The target was a cellulose synthase sequence from Xylophilus, possibly a single domain of the protein. Its site was largely hydrophobic, formed by two helical stretches with neighbouring strands and loops.

Target sequence: MEPAIVEYFAELQCSRQWKGFLRALSEEFAQQLPEAELRNLMHRLGTRFAQAEALPACRTLDELQLAMGRVWVAQDWGWVALQEVQGSLRIQHYCAPLFTALGTLATAWAPAFLEGVYQEWFRQSQAGGLQVRQVAGPDASGSIELRLEAA

The starting minibinder, 90 residues long: MKKYTLEIKLKTKKHNLDFKFELDEDIGSLEELDEIVEEVLEELVEQFEEVTNGDEEFTEEEEEQLKLVIRYILNKFFYFGEPSQTATLI

This is the structural model for those sequences.
């Protein structure tokens, strides 16, 4: 039972106008759909999000990280760090607000939204032959680790 | 040469504390942003220990969480150059 200071701060950012509706939507989805279908839905939502938030042309990993960070920070969705590791790219998403509106039942399926976002952004950056996959998280702060790797 | 003020209001079971930090206008890189986050965190920890006369300390987990919140707030300053912002923590 550790208090999550980041979680409390994220709760303050979530619009009261939408919080209850999103919680009800999340609970109904979880009741009606298998987890695999929920993850696929989230992935599609992520794809749609990234298409609407297309990135400018980036030549370096640092430029890509800055462009992605600008989108996330503008929407209070945390931030991202990209790191080359052996044979893959580590995508560390910090402080995603997954629990604030959707509730803790969404932990198992909501991170697929980020898989969809990053998959589409890398497709836009000419890395569409690679696959994004969640490898860890979310932790108590809402941080999630993903990898971009050969399929 | 604009300067910005970061205000952190920390409310614990025993204390209601208000910390203010002055920031330079220009953060030129993500690396510099990381350094500033560490500097703000270190100063916050030092001021907290001074105000509580060393009777209370942040745990390692609490320091990490505060670091994330500081970074969260400073990200907006870095990317958008926002005017003064106030964050309240409990």
């Amino acid at each position: 039972m550790e208090p999550a200071i980041v979680e409390y701060f994220a709760e303050l950012q979530c619009s009261r106008q939408w919080k209850g509706f999103l919680r009800a939507l999340s609970e109904e989805f979880a009741q009606q759909l298998p987890e695999a279908e929920l993850r696929n839905l989230m992935h599609r939502l992520g794809t749609r999000f990234a298409q609407a938030e297309a990135l400018p042309a980036c030549r370096t990993l640092d430029e890509l990280q800055l462009a992605m960070g600008r989108v996330w920070v503008a929407q209070d969705w945390g931030w991202v760090a990209l790191q080359e590791v052996q044979g893959s790219l580590r995508i560390q998403h910090y402080c995603a607000p997954l629990f604030t509106a959707l509730g803790t039942l969404a932990t198992a399926w909501a991170p697929a939204f980020l898989e969809g976002v990053y998959q589409e952004w890398f497709r836009q950056s000419q890395a569409g032959g690679l696959q994004v996959r969640q490898v860890a998280g979310p932790d108590a702060s809402g941080s999630i680790e993903l990898r971009l790797e050969a399929a | 040469m604009k300067k910005y003020t970061l205000e952190i209001k920390l409310k614990t079971k025993k204390h209601n504390l208000d910390f203010k930090f002055e920031l330079d206008e220009d953060i030129g890189s993500l690396e510099e942003l990381d350094e500033i986050v560490e500097e703000v965190l270190e100063e916050l920890v030092e001021q907290f220990e001074e105000v509580t006369n060393g009777d209370e300390e942040f745990t390692e987990e609490e320091e990490e969480q505060l670091k994330l919140v500081i970074r969260y707030i400073l990200n907006k300053f870095f990317y958008f150059g926002e005017p003064s912002q106030t964050a309240t923590l409990i």

No affinity was ever measured here, and every structure and outcome was a computed prediction.

The binder's second helix lay across target I5, V6, F9, V73 and W79, and its first helix reached target Q65 and L66. Each candidate carried mutations in the binder and was compared with the reference, the best design up to that point.

The first candidate combined L30A and F78L, and predicted affinity fell. Binder L30, in the first helix, had rested against target Q65 and L66, and F78, in the second, against target L66. Both smaller replacements only grazed the surface, suggesting that this patch needed more bulk.

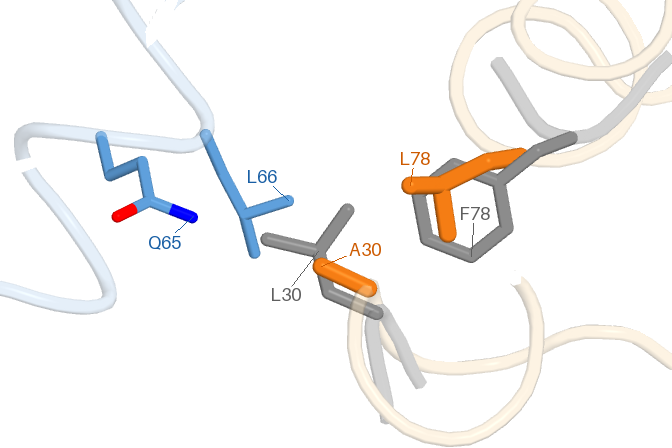
L30A and F78L beside target Q65 and L66, with old side chains gray, new ones orange and target residues blue. Each close-up shows one of several predicted models, with close polar atoms joined by dashes; a bond that most other predictions lack is treated as absent in the text.

With N75Y and T88Y, predicted affinity fell sharply. Binder N75, in the second helix, had touched target V73, while T88, in the third strand, had skimmed target Y8 and L12. The tyrosines may have been too bulky, but no reliable pose emerged to show it.

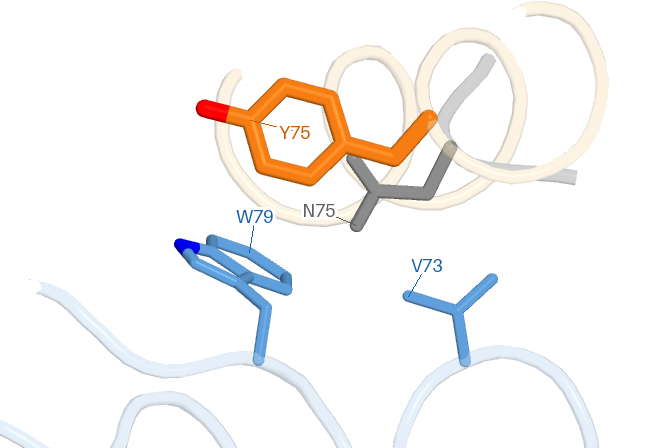
N75Y near target V73 and W79.

Q65K with L68A brought a steep fall in predicted affinity. Binder Q65 had hydrogen-bonded to the backbone of target I5 and V6, and L68 had nestled among target V6, W79 and C95. The candidate could not be placed with confidence, and either the lost amide or the lost hydrophobic bulk could have been responsible.

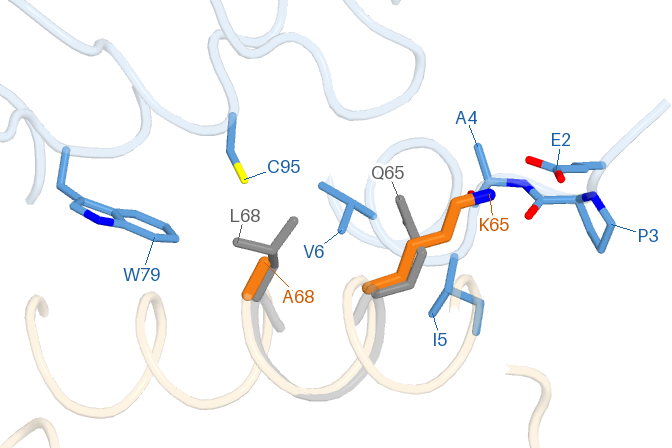
Q65K and L68A laid onto the reference pose, near target I5, V6, W79 and C95.

Next came I73F and Y79N, for which predicted affinity fell a long way. Binder I73 had hardly reached target F9, but Y79 had covered target L66, G69, R70 and V73. Losing that broad ring was a plausible cause, though the pose was uncertain and the mutations were not separated.

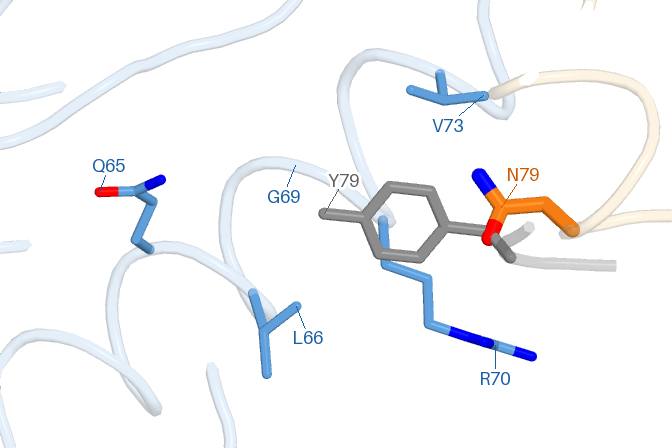
Y79N laid onto the reference pose, near target L66, G69, R70 and V73.

Q65R and F78N together made predicted affinity fall heavily, with no dependable pose. Binder position 65 again exchanged a neutral amide for a positive charge, while position 78 lost the ring that had met target L66. Either could have mattered.

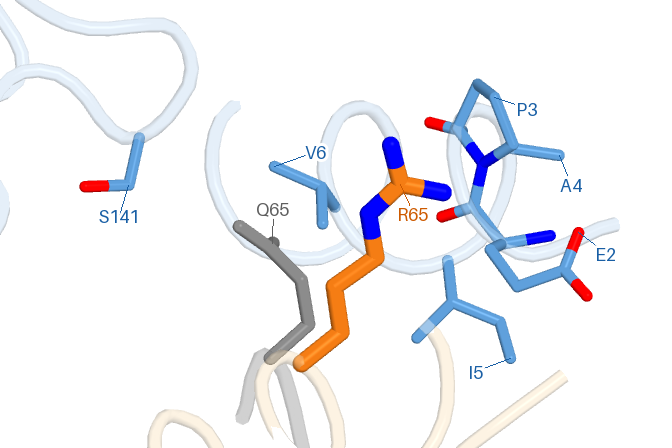
Q65R near target A4, I5 and V6.

Y72D alone left predicted affinity about level. In the second helix, binder Y72 had lain against target F9, D76 and W79. The aspartate still touched F9 and hydrogen-bonded to target Y8. Binder Q65 lost its backbone hydrogen bonds, while L68 and V69 gained contact with target F9 and Y8, respectively. The gains and losses perhaps cancelled.

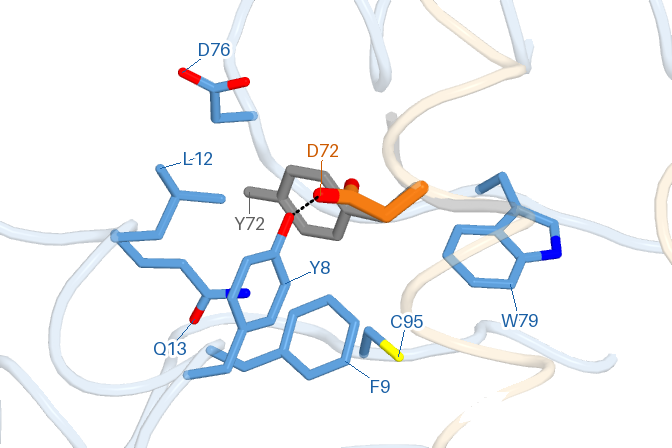
Y72D near target Y8, F9, D76 and W79.

Under L6M and L30F, predicted affinity rose, and this candidate became the reference. Binder position 6, in the first strand, had no lasting target contact before or after. F30 kept the leucine's contacts with target Q65 and L66 and added D62, making the larger ring the likelier contributor. Binder Q65 lost its backbone hydrogen bonds here too, so they appeared dispensable.

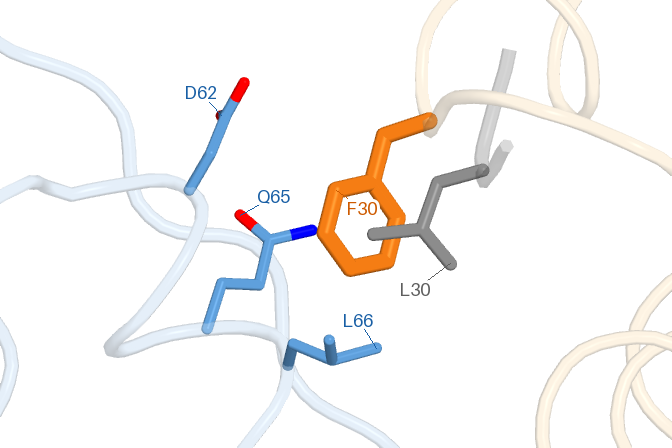
L30F against target D62, Q65 and L66.

Y72M and I90L followed, and predicted affinity rose. Binder Y72 had by now been touching target Y8, F9 and L12 and hydrogen-bonding to D76. Methionine instead settled among target V6, F9, W79 and C95, a hydrophobic hollow that seemed to suit a flexible, nonpolar chain. At the binder's tail, L90 met target Y8, where isoleucine had only brushed M1 and A4. Binder Q65 also recovered its hydrogen bonds. Both mutations were carried forward, their separate contributions unknown.

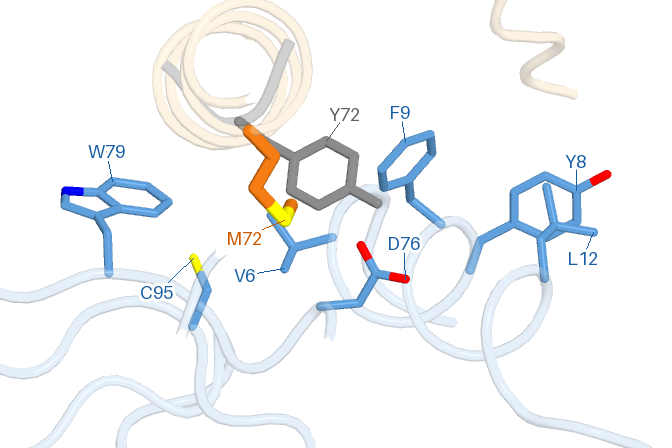
Y72M among target V6, F9, W79 and C95.

K76S on its own caused predicted affinity to fall. From the second helix, binder K76 had formed a salt bridge with target D76, leaned on V73 and hydrogen-bonded to its backbone. Serine scarcely reached V73, so both length and charge probably counted.

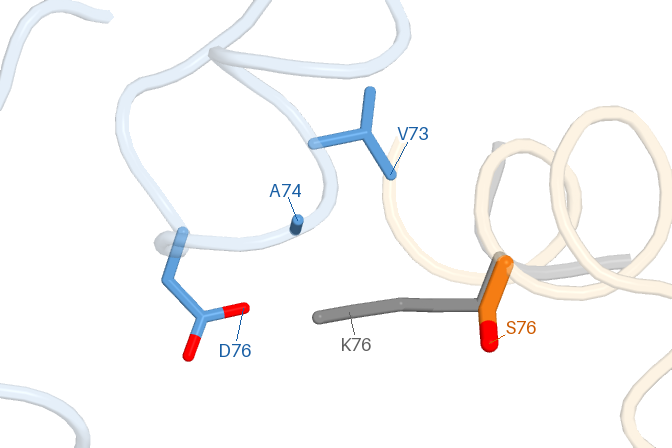
K76S near target V73, A74 and D76.

For F30E with K76F, the fall in predicted affinity was large, and no trustworthy pose was found. One mutation put a charge where a ring had covered target Q65 and L66, and the other removed the partner of target D76. Both may have hurt.

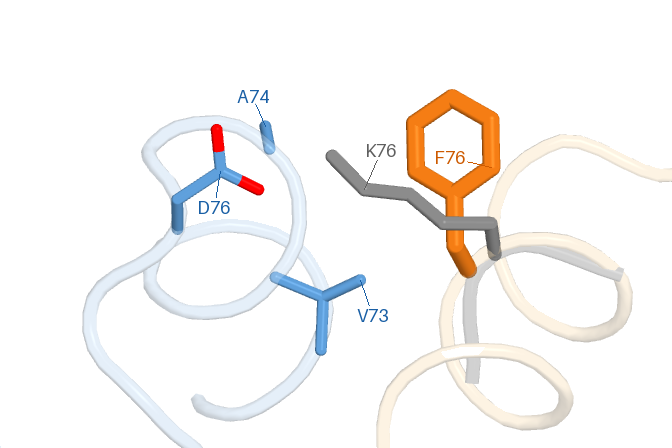
K76F laid onto the reference pose, near target V73, A74 and D76.

V69T plus I73E sent predicted affinity falling steeply, and the binder took a different pose. In the second helix, V69 had sat against target I5, V6 and F9, with I73 at the edge of F9. Now T69 hydrogen-bonded to target R70, and E73 made no persistent contact. Polar groups presumably suited the original hydrophobic patch poorly.

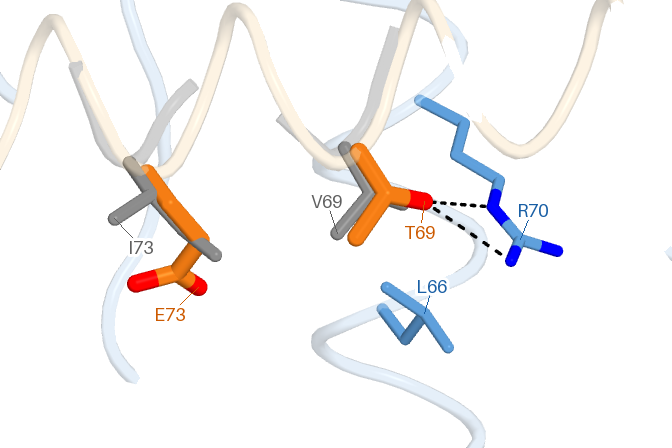
V69T and I73E near target L66 and R70, with the old binder laid onto the new pose.

The single mutation F30N produced a fall in predicted affinity. Asparagine only skimmed target Q65 and L66, where phenylalanine had made firm contact. This isolated position 30 and supported the case for a large nonpolar side chain there.

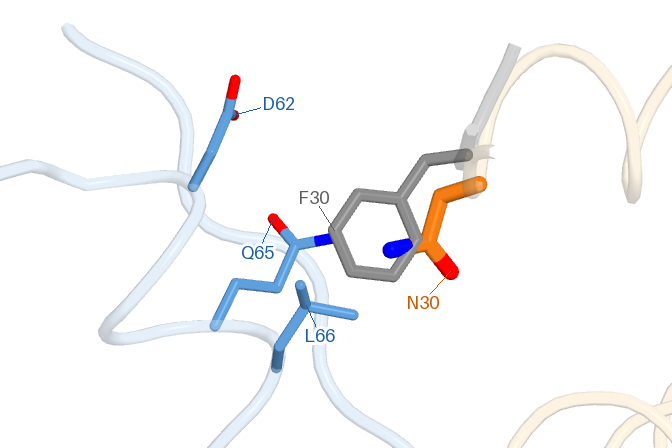
F30N beside target D62, Q65 and L66.

When L68A was paired with A87R, predicted affinity fell. Alanine hardly reached target V6, W79 and C95, which leucine had held. In the binder's third strand, R87 made fuller contact with target F9 than A87 had, but apparently could not make up for the vacated space.

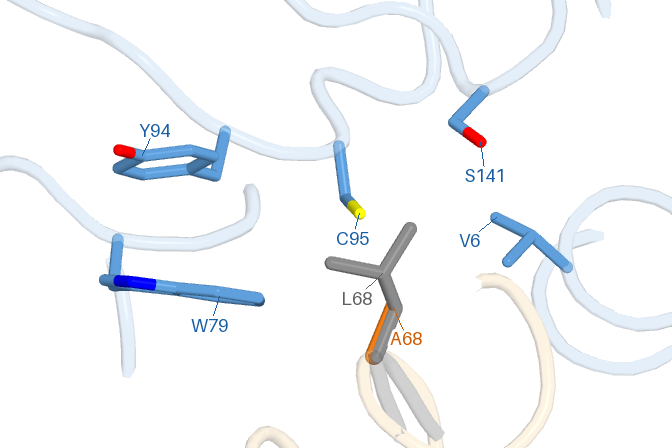
L68A near target V6, W79 and C95.

Q65W and R71W gave a candidate whose predicted affinity fell. Binder W65 spread from target I5 and V6 to F9, A140 and S141, but lacked the glutamine's backbone hydrogen bonds. W71 met target W79, as arginine had. Meanwhile, binder F30 left target Q65 and L66 for W79, and L68 lost target V6. The added bulk may have dislodged useful packing.

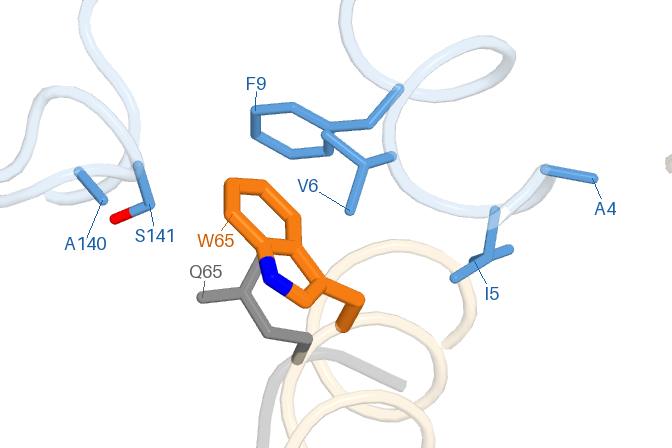
Q65W among target I5, V6, F9, A140 and S141.

T88E came next, and predicted affinity rose, making it the reference. Like threonine, the glutamate only grazed target Y8 and L12. Elsewhere, binder E62 gained contact with target M1, and F78 lost target L66. The contacts offered no clear explanation for the gain.

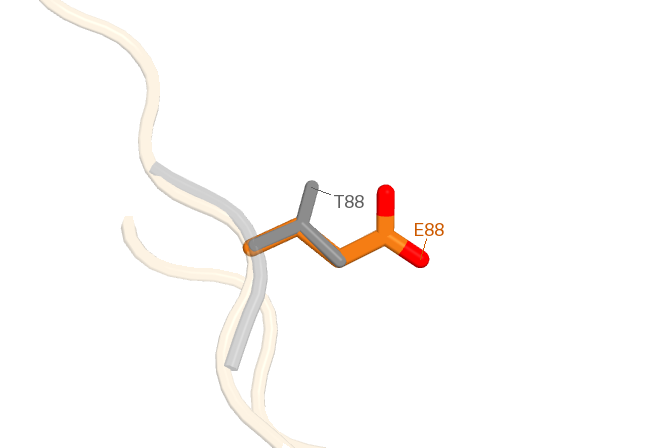
T88E, with no target residue close enough to be drawn.

Combining F30H with N75Y led to a large fall in predicted affinity. Histidine, smaller and more polar than phenylalanine, lost target D62 and only brushed Q65 and L66. Y75 kept target V73 and added W79, but the binder's contacts with target M1 and I5 thinned. Both candidates carrying N75Y fared badly, though neither isolated it.

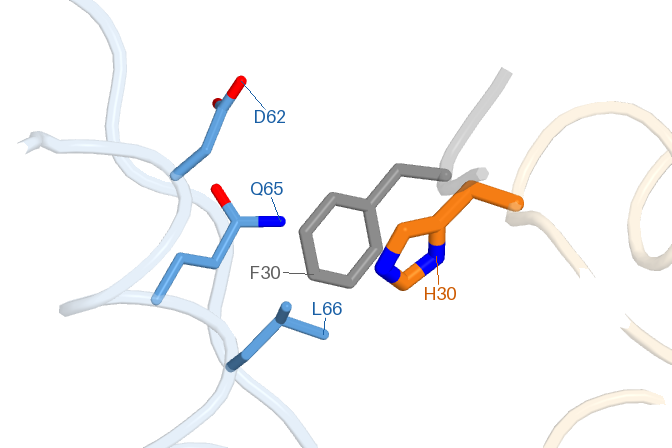
F30H beside target D62, Q65 and L66.

With F58K and N75L, predicted affinity fell. Binder F58, in a loop, had lain against target M1. Lysine made no lasting contact, and binder L10 and E62 lost M1 as well. L75 added target W79 to V73, but the release of the target's N-terminus may have outweighed that.

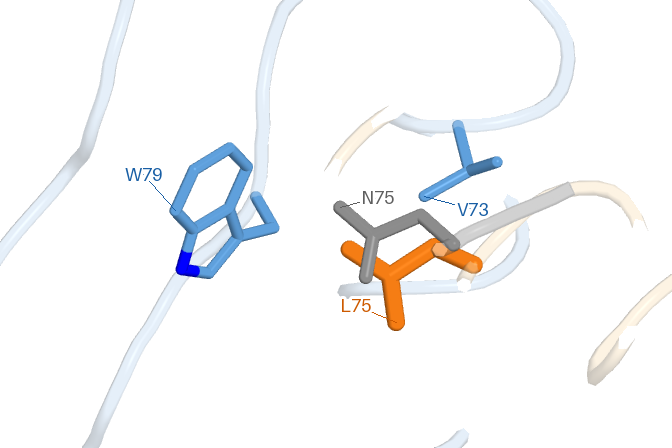
N75L near target V73 and W79.

V69T together with Y79L made predicted affinity fall markedly. Binder T69 touched target Y8 instead of I5, V6 and F9. L79 kept target R70 and V73 but lost L66 and G69. Two hydrophobic patches were thus less well covered, which probably explained the fall.

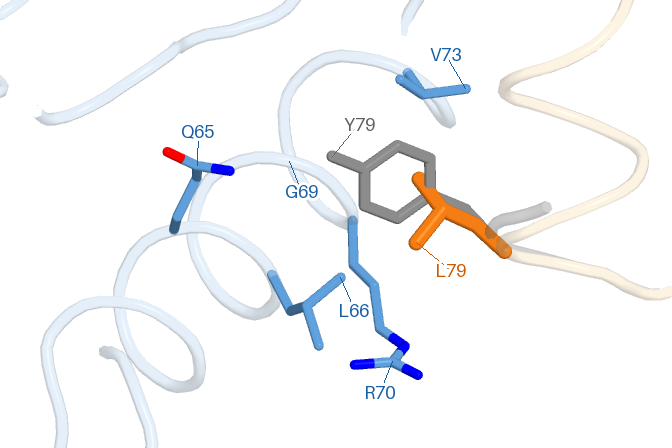
Y79L near target L66, G69, R70 and V73.

The best design overall carried L6M, L30F, Y72M, T88E and I90L. Its predicted affinity rose far above that of the start, and its interface was modelled with confidence.

Final sequence: MKKYTMEIKLKTKKHNLDFKFELDEDIGSFEELDEIVEEVLEELVEQFEEVTNGDEEFTEEEEEQLKLVIRMILNKFFYFGEPSQTAELL

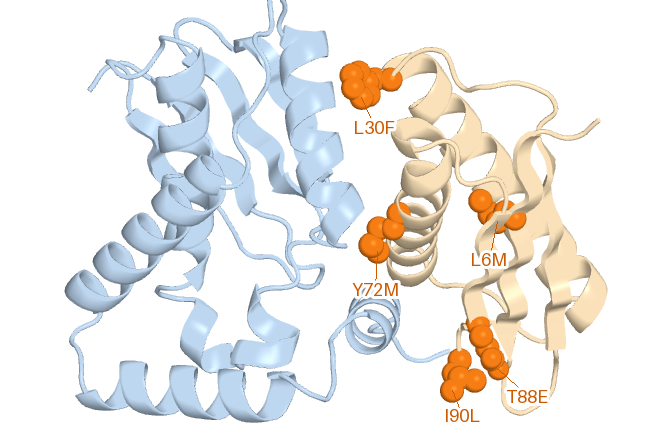
The final complex, with the target pale blue, the binder pale orange and side chains that differ from the start as orange spheres.

For this target, the predictions favored a helix presenting nonpolar side chains to target I5, V6, F9, W79 and C95, namely binder L68, V69 and M72, although position 72 also tolerated aspartate. They favored aromatic cover on the other side, with binder F30 over target D62, Q65 and L66, and Y79 along target L66 to V73. A long, positive side chain at binder position 76 suited target D76. Single mutations supported F30, K76 and, for unclear reasons, E88, while the case for the others rested on paired changes.

At the edges, the preferred design kept binder Q65 by the backbone of target I5 and V6, F58 on target M1 and L90 on target Y8. The predictions argued against small or polar replacements at binder positions 30, 68, 69 and 79, against losing the lysine at 76 and, more tentatively, against extra bulk or positive charge at 65 and larger side chains at 75.